The surface that the binder covered was made mostly of β-strands, bordered by loops and a stretch of helix. It belonged to PrgE, annotated as a type III secretion system protein from Bacillota. Every structure and every effect on binding here came from computation, not experiment.

The target sequence was: MKYERPQERGNQVNEFSTGTHTGQISKVVKTRSKKGNDMFVLTVTGENEENGVYFLTFGTEYTEANLSYILASIQDNGVDIPDEIDFGFNKDTFYFLTNKDVYIRVEEQDYNGKKRQAIVDFIPVDEYAKDDMFADGITSEDRGK

The starting design, a helical minibinder of 78 residues, was: QEEEEEDEEDADWEAENILTEKEFAIFLAMFLNMLRFFLEANEEGDEEEEEEMMDALGDFRNLLIEQLRLYLARAARQ

A model of the two together, with the target as the first chain:
Amino acid sequence: MKYERPQERGNQVNEFSTGTHTGQISKVVKTRSKKGNDMFVLTVTGENEENGVYFLTFGTEYTEANLSYILASIQDNGVDIPDEIDFGFNKDTFYFLTNKDVYIRVEEQDYNGKKRQAIVDFIPVDEYAKDDMFADGITSEDRGK
Amino acid sequence: QEEEEEDEEDADWEAENILTEKEFAIFLAMFLNMLRFFLEANEEGDEEEEEEMMDALGDFRNLLIEQLRLYLARAARQ
């Protein structure tokens, strides 16, 4: 590696680029939404020191699906999902999610010409592998196996 | 229904629920980015989009305020 003396480092955050990534849930924070819903805030750290955040809100019609996608992504990273945990807003889930490898999808949010990157989903390995495109010829047309 | 079991549970979560200084700086940067995004969107957004964005900003702001209080309490012990 060729060394170059850094000039000055601002307090900058590396964002994930648009697309799918591997990452790790490096921190879970329990809190409460403004509307009064229990919520976990998940920090996801990427392989290139990217950082992103995902808000998991409990008590909505979407909670079970959202949590299931997170668990599926963890499972696809080689982790058995324990039957004894009642997954929800509780200590066991909080600790289970911490330090788990995941796959995520990041989308660019564009609003009046301003852009930011946001983690929109946790995804299973087959969605990650499809976007990674191991070969240019691999498309949904090849799903015959 | 004794608090002994909940004390163990509470102690574990509470210790893990505090952001480090680095983590807080990342959250603050993300909040400021979202705020800027909201302010510029509000020029052309309708009332429904404005309300959803304000709710999200409020949740993020409350999280940061709570975490700042916890960070300061931890720093005072060190």
């Amino acid at each position: 590696m060729k060394y170059e003396r850094p000039q000055e480092r601002g307090n900058q955050v590396n964002e994930f680029s648009t697309g799918t990534h591997t990452g790790q849930i490096s921190k879970v924070v329990k809190t409460r939404s403004k509307k009064g819903n229990d919520m976990f805030v998940l920090t996801v750290t990427g392989e290139n020191e990217e950082n992103g955040v995902y808000f998991l809100t409990f008590g909505t019609e979407y909670t079970e699906a959202n949590l299931s996608y997170i668990l599926a992504s963890i499972q696809d990273n080689g982790v058995d999902i324990p039957d004894e945990i009642d997954f929800g807003f509780n200590k066991d889930t909080f600790y289970f999610l911490t330090n788990k490898d995941v796959y995520i999808r990041v989308e660019e949010q564009d609003y009046n010409g301003k852009k930011r990157q946001a983690i929109v989903d946790f995804i299973p390995v087959d969605e990650y592998a499809k976007d990674d495109m191991f070969a240019d010829g691999i498309t949904s047309e090849d799903r015959g196996k | 229904q004794e608090e002994e079991e909940e004390d163990e549970e509470d102690a574990d979560w509470e210790a893990e629920n505090i952001l480090t200084e680095k983590e807080f700086a990342i959250f603050l940067a993300m909040f400021l980015n979202m705020l800027r995004f909201f302010l510029e969107a509000n020029e052309e957004g309708d009332e429904e989009e404005e309300e959803e964005m304000m709710d999200a900003l409020g949740d993020f702001r409350n999280l940061l305020i709570e975490q700042l209080r916890l960070y300061l309490a931890r720093a005072a012990r060190q």

The first mutant swapped E to D at position 9, in the binder's first helix, and E to Y at position 23, in the second. The start had no reliable placement on the target, so neither residue had known partners. In predicted binding, the pair was neither a gain nor a loss. The placement remained uncertain, and the start stayed the running best.

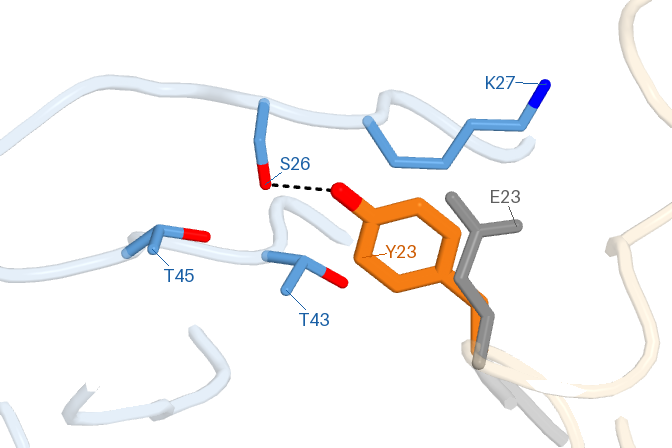
E to Y at position 23 near target K27 and T43, with the old side chain gray, the new one orange and target residues blue. Here and below, any dashes link polar atoms that lie close in one sampled model; a bond that most other predictions lack is treated as absent in the text.

Next came I to V at position 26, in the second helix, and N to P at position 62, in the third. With these applied, modelled binding persisted about unchanged. Proline tends to disrupt helices, but with the binder still unplaced, no effect on contacts could be read. Neither swap was kept.

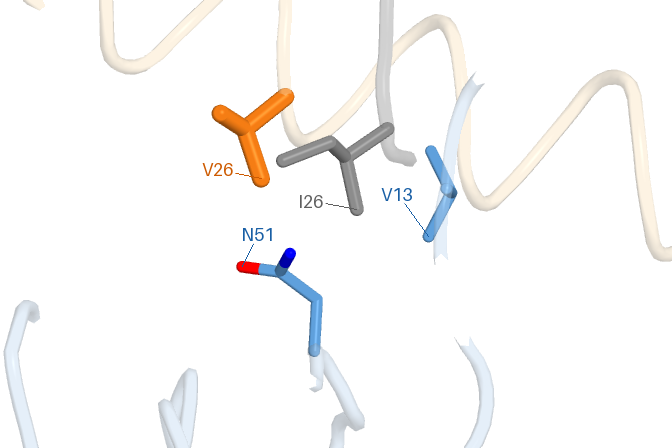
I to V at position 26, with target V13 and N51.

Another mutant combined L to K at position 19, in a loop, with I to A at position 26. Once these were made, the predicted interaction was undermined. Both removed hydrophobic bulk, though no trustworthy complex emerged to explain the decline.

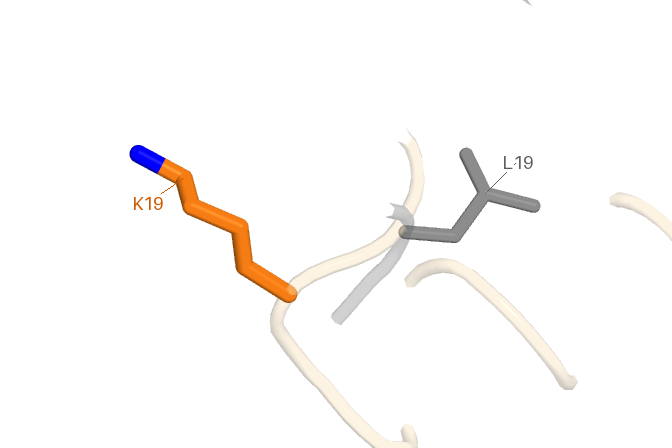
L to K at position 19, with the old binder laid onto the new pose and no target residue close enough to draw.

L to K at position 19 was also tried with two swaps in the second helix, M to W at position 34 and E to A at position 44. The computed change in binding was a decrease. Again the binder found no settled position, and the start stood.

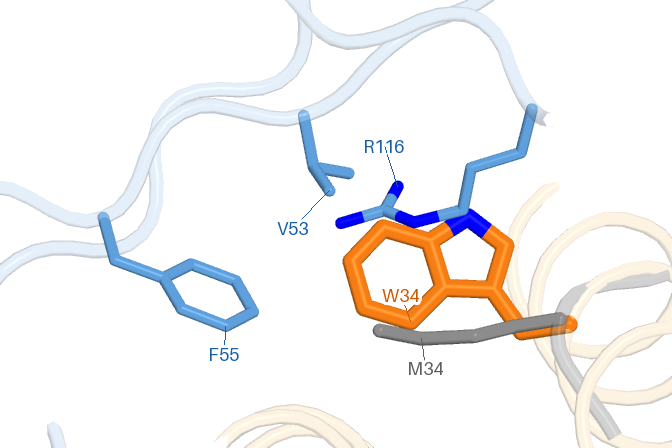
M to W at position 34, with target V53, F55 and R116 and the old binder laid onto the new pose.

Then came D to N at position 59, in the third helix, where the aspartate had no assignable partners. In predicted binding, this was a large improvement, and the mutant became the running best. The binder now docked convincingly, with N59 against target S33, M39 and F55 and hydrogen-bonded to the backbone of K34. A neutral amide was probably easier to bury beside methionine and phenylalanine than a carboxylate, and it could also donate a hydrogen bond.

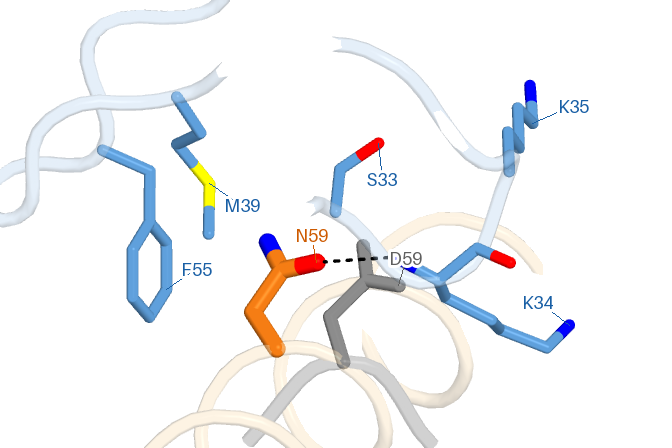
D to N at position 59, with target S33, K34, M39 and F55.

The next mutant made A to G at position 25, L to A at position 63 and E to D at position 66. Binder A25 had no lasting partner, while in the third helix L63 lay against target V29 and V41, and E66 hydrogen-bonded to T31. Modelled binding strengthened, and all three were carried forward. G25 stayed out of contact, A63 touched T31 and bonded to it through the backbone, and D66 kept its hydrogen bond. Shorter side chains may have let the helix settle closer, though no single swap could be credited.

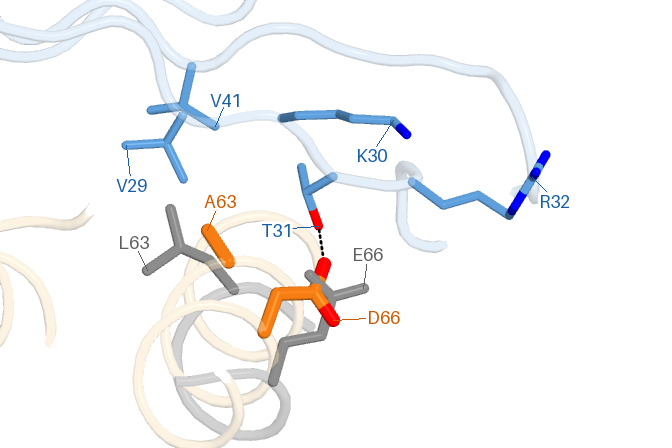
L to A at position 63 and E to D at position 66, with target V29, T31 and V41.

E to D at position 16 was then paired with A to V at position 63. In the first helix, E16 had touched and hydrogen-bonded to target Y95, while A63 had met T31. The predicted interaction was strengthened, giving a new running best. D16 kept both links to Y95, and V63 reached V41 as well as T31. Valine plausibly filled this space without crowding it, although binder N17 also shifted from target K27 and F94 to K30.

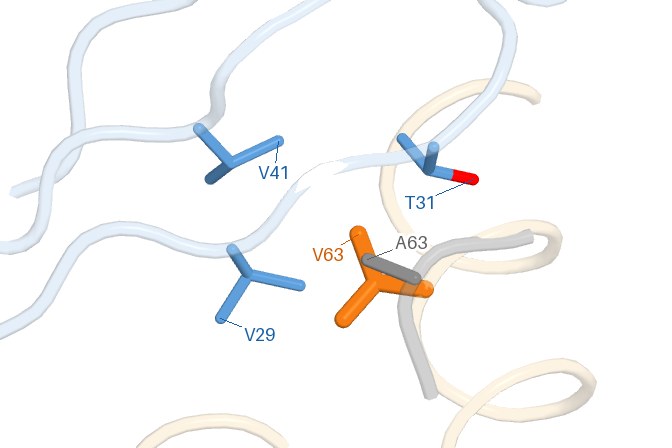
A to V at position 63, with target V29, T31 and V41.

Next were E to P at position 14 and E to V at position 50. Binder E14 had formed a salt bridge with target K30, and E50 had rested against Y111. Computed binding decreased, and the pair was dropped. P14 touched Y95, but binder W13 and D16 lost contacts with that tyrosine, and V50 had no regular partner. Proline could not replace the salt bridge and may have distorted the first helix.

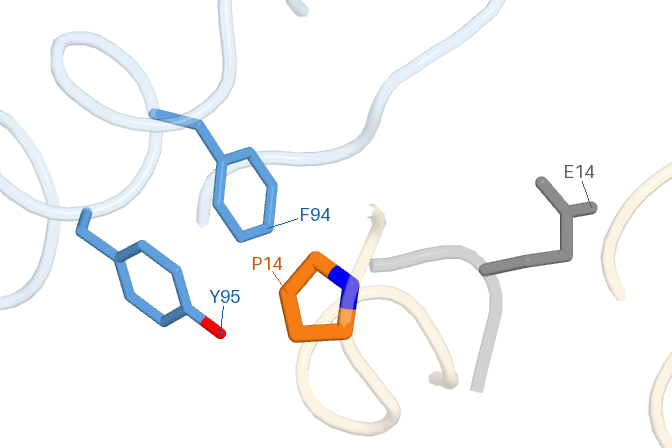
E to P at position 14, with target F94 and Y95 and the old binder laid onto the new pose.

L to R at position 68 changed a third-helix residue that made no sustained contact with the target. In predicted binding, it was a step backward. The arginine found no partner either, so direct contacts did not explain the result. Binder L19 lost target V29 and V63 moved from V41 to V29, perhaps reflecting a shift in the helices.

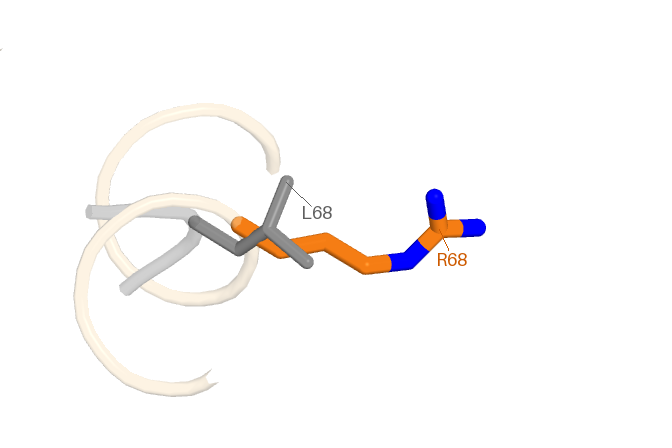
L to R at position 68, with no target residue close enough to draw.

E to V at position 43 came with M to K at position 53. At the end of the second helix, E43 had made a backbone hydrogen bond to target N112, while M53 had leaned on Y111. Modelled binding weakened, so the running best stood. V43 left the interface, though binder A41 picked up a bond to N112. K53 still touched Y111, but binder E49 no longer did. A positive charge may have been unwelcome near target K114 and R116.

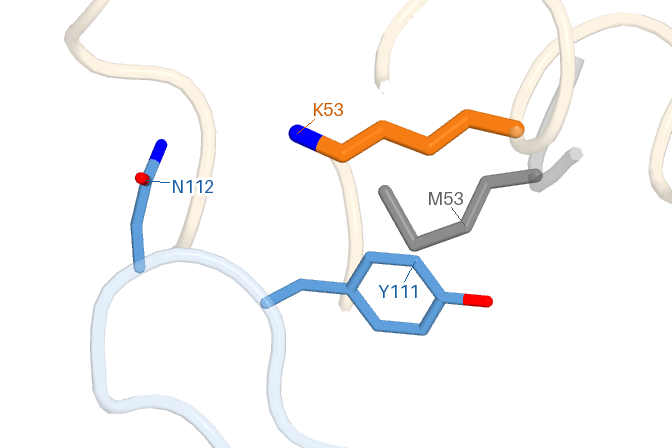
M to K at position 53, with target Y111 and N112.

The following mutant made F to Y at position 38 and A to E at position 56. Binder F38 had only grazed target Y111, and A56 had only grazed F55. The predicted interaction was strengthened, and both swaps were kept. Y38 made no consistent contact, whereas E56 lay along F55 and formed a salt bridge with R116. Glutamate's carbon stem and charged tip seemed suited to that pair of neighbors, although it was never tested alone.

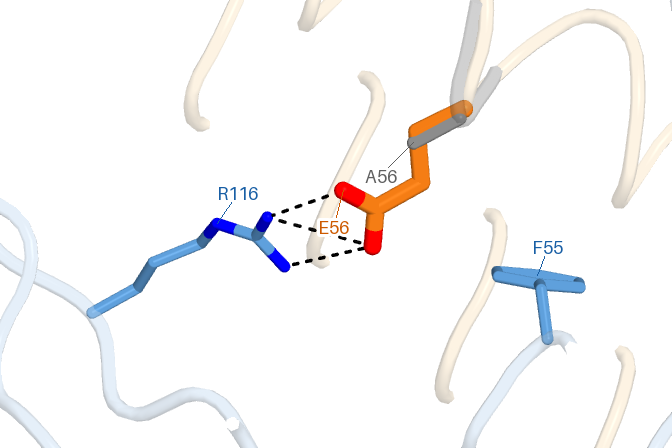
A to E at position 56, with target F55 and R116.

W to Y at position 13 was combined with N to E at position 17. Binder W13 had nestled among target K30, F40, F89, N90, K91, F94 and Y95. N17, in the following loop, had touched V29 and K30 and hydrogen-bonded to the K30 backbone. Computed binding fell, and neither swap was retained. Y13 reached only K30, K91 and F94, while E17 touched K30 and F94 without the hydrogen bond. The smaller ring probably left the aromatic pocket underfilled.

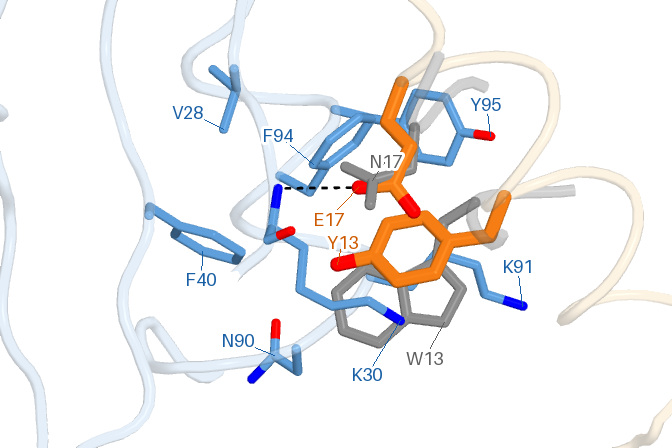
W to Y at position 13 and N to E at position 17, with target K30, F40, F94 and Y95.

Then came M to D at position 34 and F to W at position 60. Binder M34 had lain against target R116, and F60 against V53 and F55. In predicted binding, this was a step back from the running best. D34 gained a salt bridge with R116, and W60 kept the same partners, so the contacts offered no clear explanation. Burying a charge or fitting a larger ring may have cost more than the bridge returned.

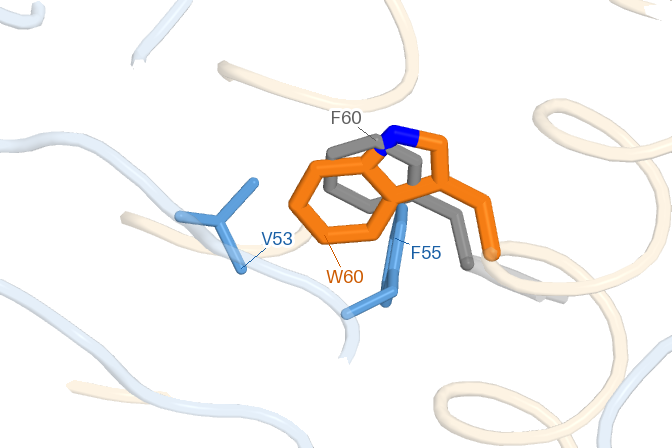
F to W at position 60, with target V53 and F55.

Another mutant made G to M at position 45, M to H at position 53, M to E at position 54 and F to Y at position 60. The loop glycine had no stable partner, M53 touched target Y111, M54 brushed K34, and F60 sat on V53 and F55. Modelled binding strengthened, making this the running best. M45 now reached Y111, and H53 kept that contact while hydrogen-bonding to Q109. E54 and Y60 retained their predecessors' partners. Binder E49 also bonded to Y111, so enclosing this tyrosine more fully was a plausible reason for the shared gain.

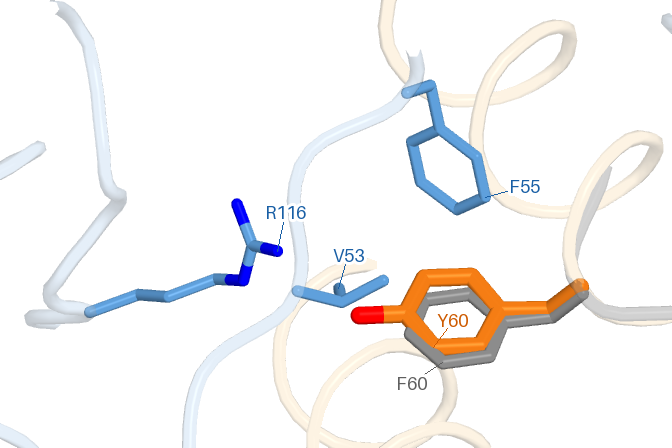
F to Y at position 60, with target V53, F55 and R116.

V to F at position 63 replaced a valine that by then rested on target V29 and V41. The predicted interaction was undermined, and valine stayed. F63 touched the same residues, but binder N17 lost its bond to the K30 backbone and W13 lost F89. The ring was probably too bulky, displacing the binder slightly.

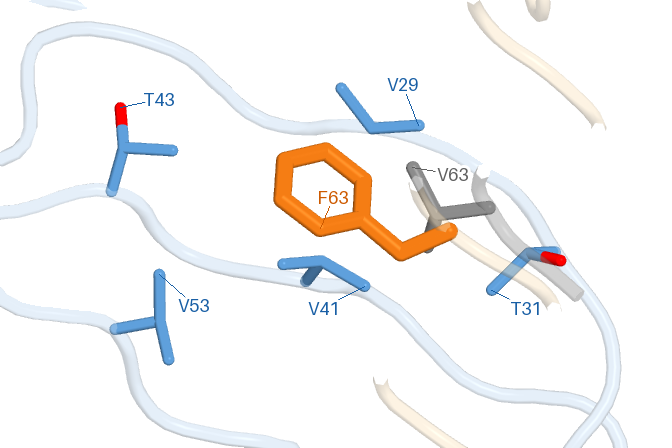
V to F at position 63, with target V29, T31 and V41.

W to E at position 13 was paired with E to I at position 49. Binder W13 had filled its aromatic pocket and made a backbone hydrogen bond to target Y95, while E49 had touched and bonded to Y111. Computed binding dropped sharply. E13 held only K91, through a salt bridge, and I49 lost Y111. Loosening both ends of the interface probably outweighed the new charge pair.

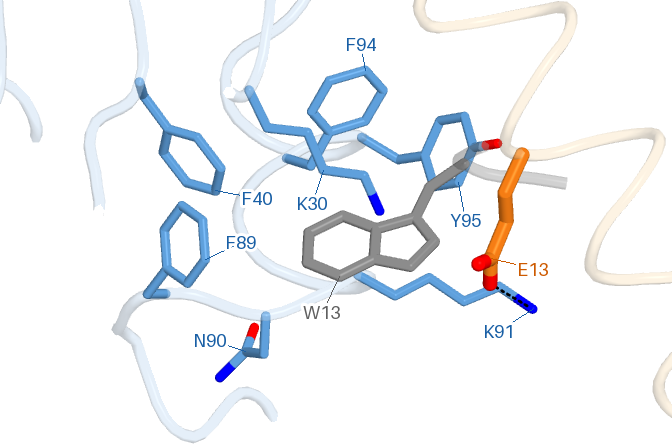
W to E at position 13, with target K30, F40, K91, F94 and Y95.

The best design overall was therefore the mutant that introduced M45, H53, E54 and Y60, and it was predicted to bind far better than the start. It also carried D16, G25, Y38, E56, N59, V63 and D66.

Its sequence was: QEEEEEDEEDADWEADNILTEKEFGIFLAMFLNMLRFYLEANEEMDEEEEEEHEDELGNYRNVLIDQLRLYLARAARQ

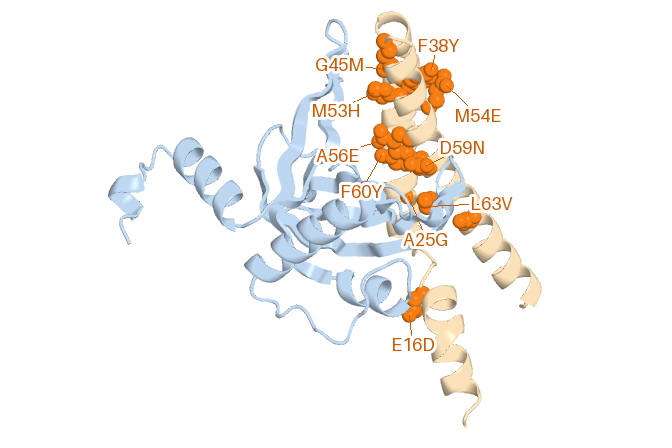
The final complex, with the target pale blue, the binder pale orange and side chains that differ from the start as orange spheres.

For this target, the predictions favored a neutral amide at binder position 59, beside target M39, F55 and the K34 backbone, the only gain traced to a single swap. They also favored tryptophan at 13 for the pocket around target F40, F94 and Y95, a compact hydrophobe at 63 over V29 and V41, and a single aromatic ring at 60 over V53 and F55.

Around that core, the preferred design had binder E14 and E56 pairing with target K30 and R116, N17 bonding to the K30 backbone, and D66 bonding to T31. Binder M45, E49 and H53 surrounded target Y111.

The models argued against a large ring at binder position 63 and arginine at 68. Less directly, since these came in combinations, they disfavored shrinking W13, proline at 14, lysine at 19 or 53, and trading hydrophobic packing at 13 or 34 for a salt bridge.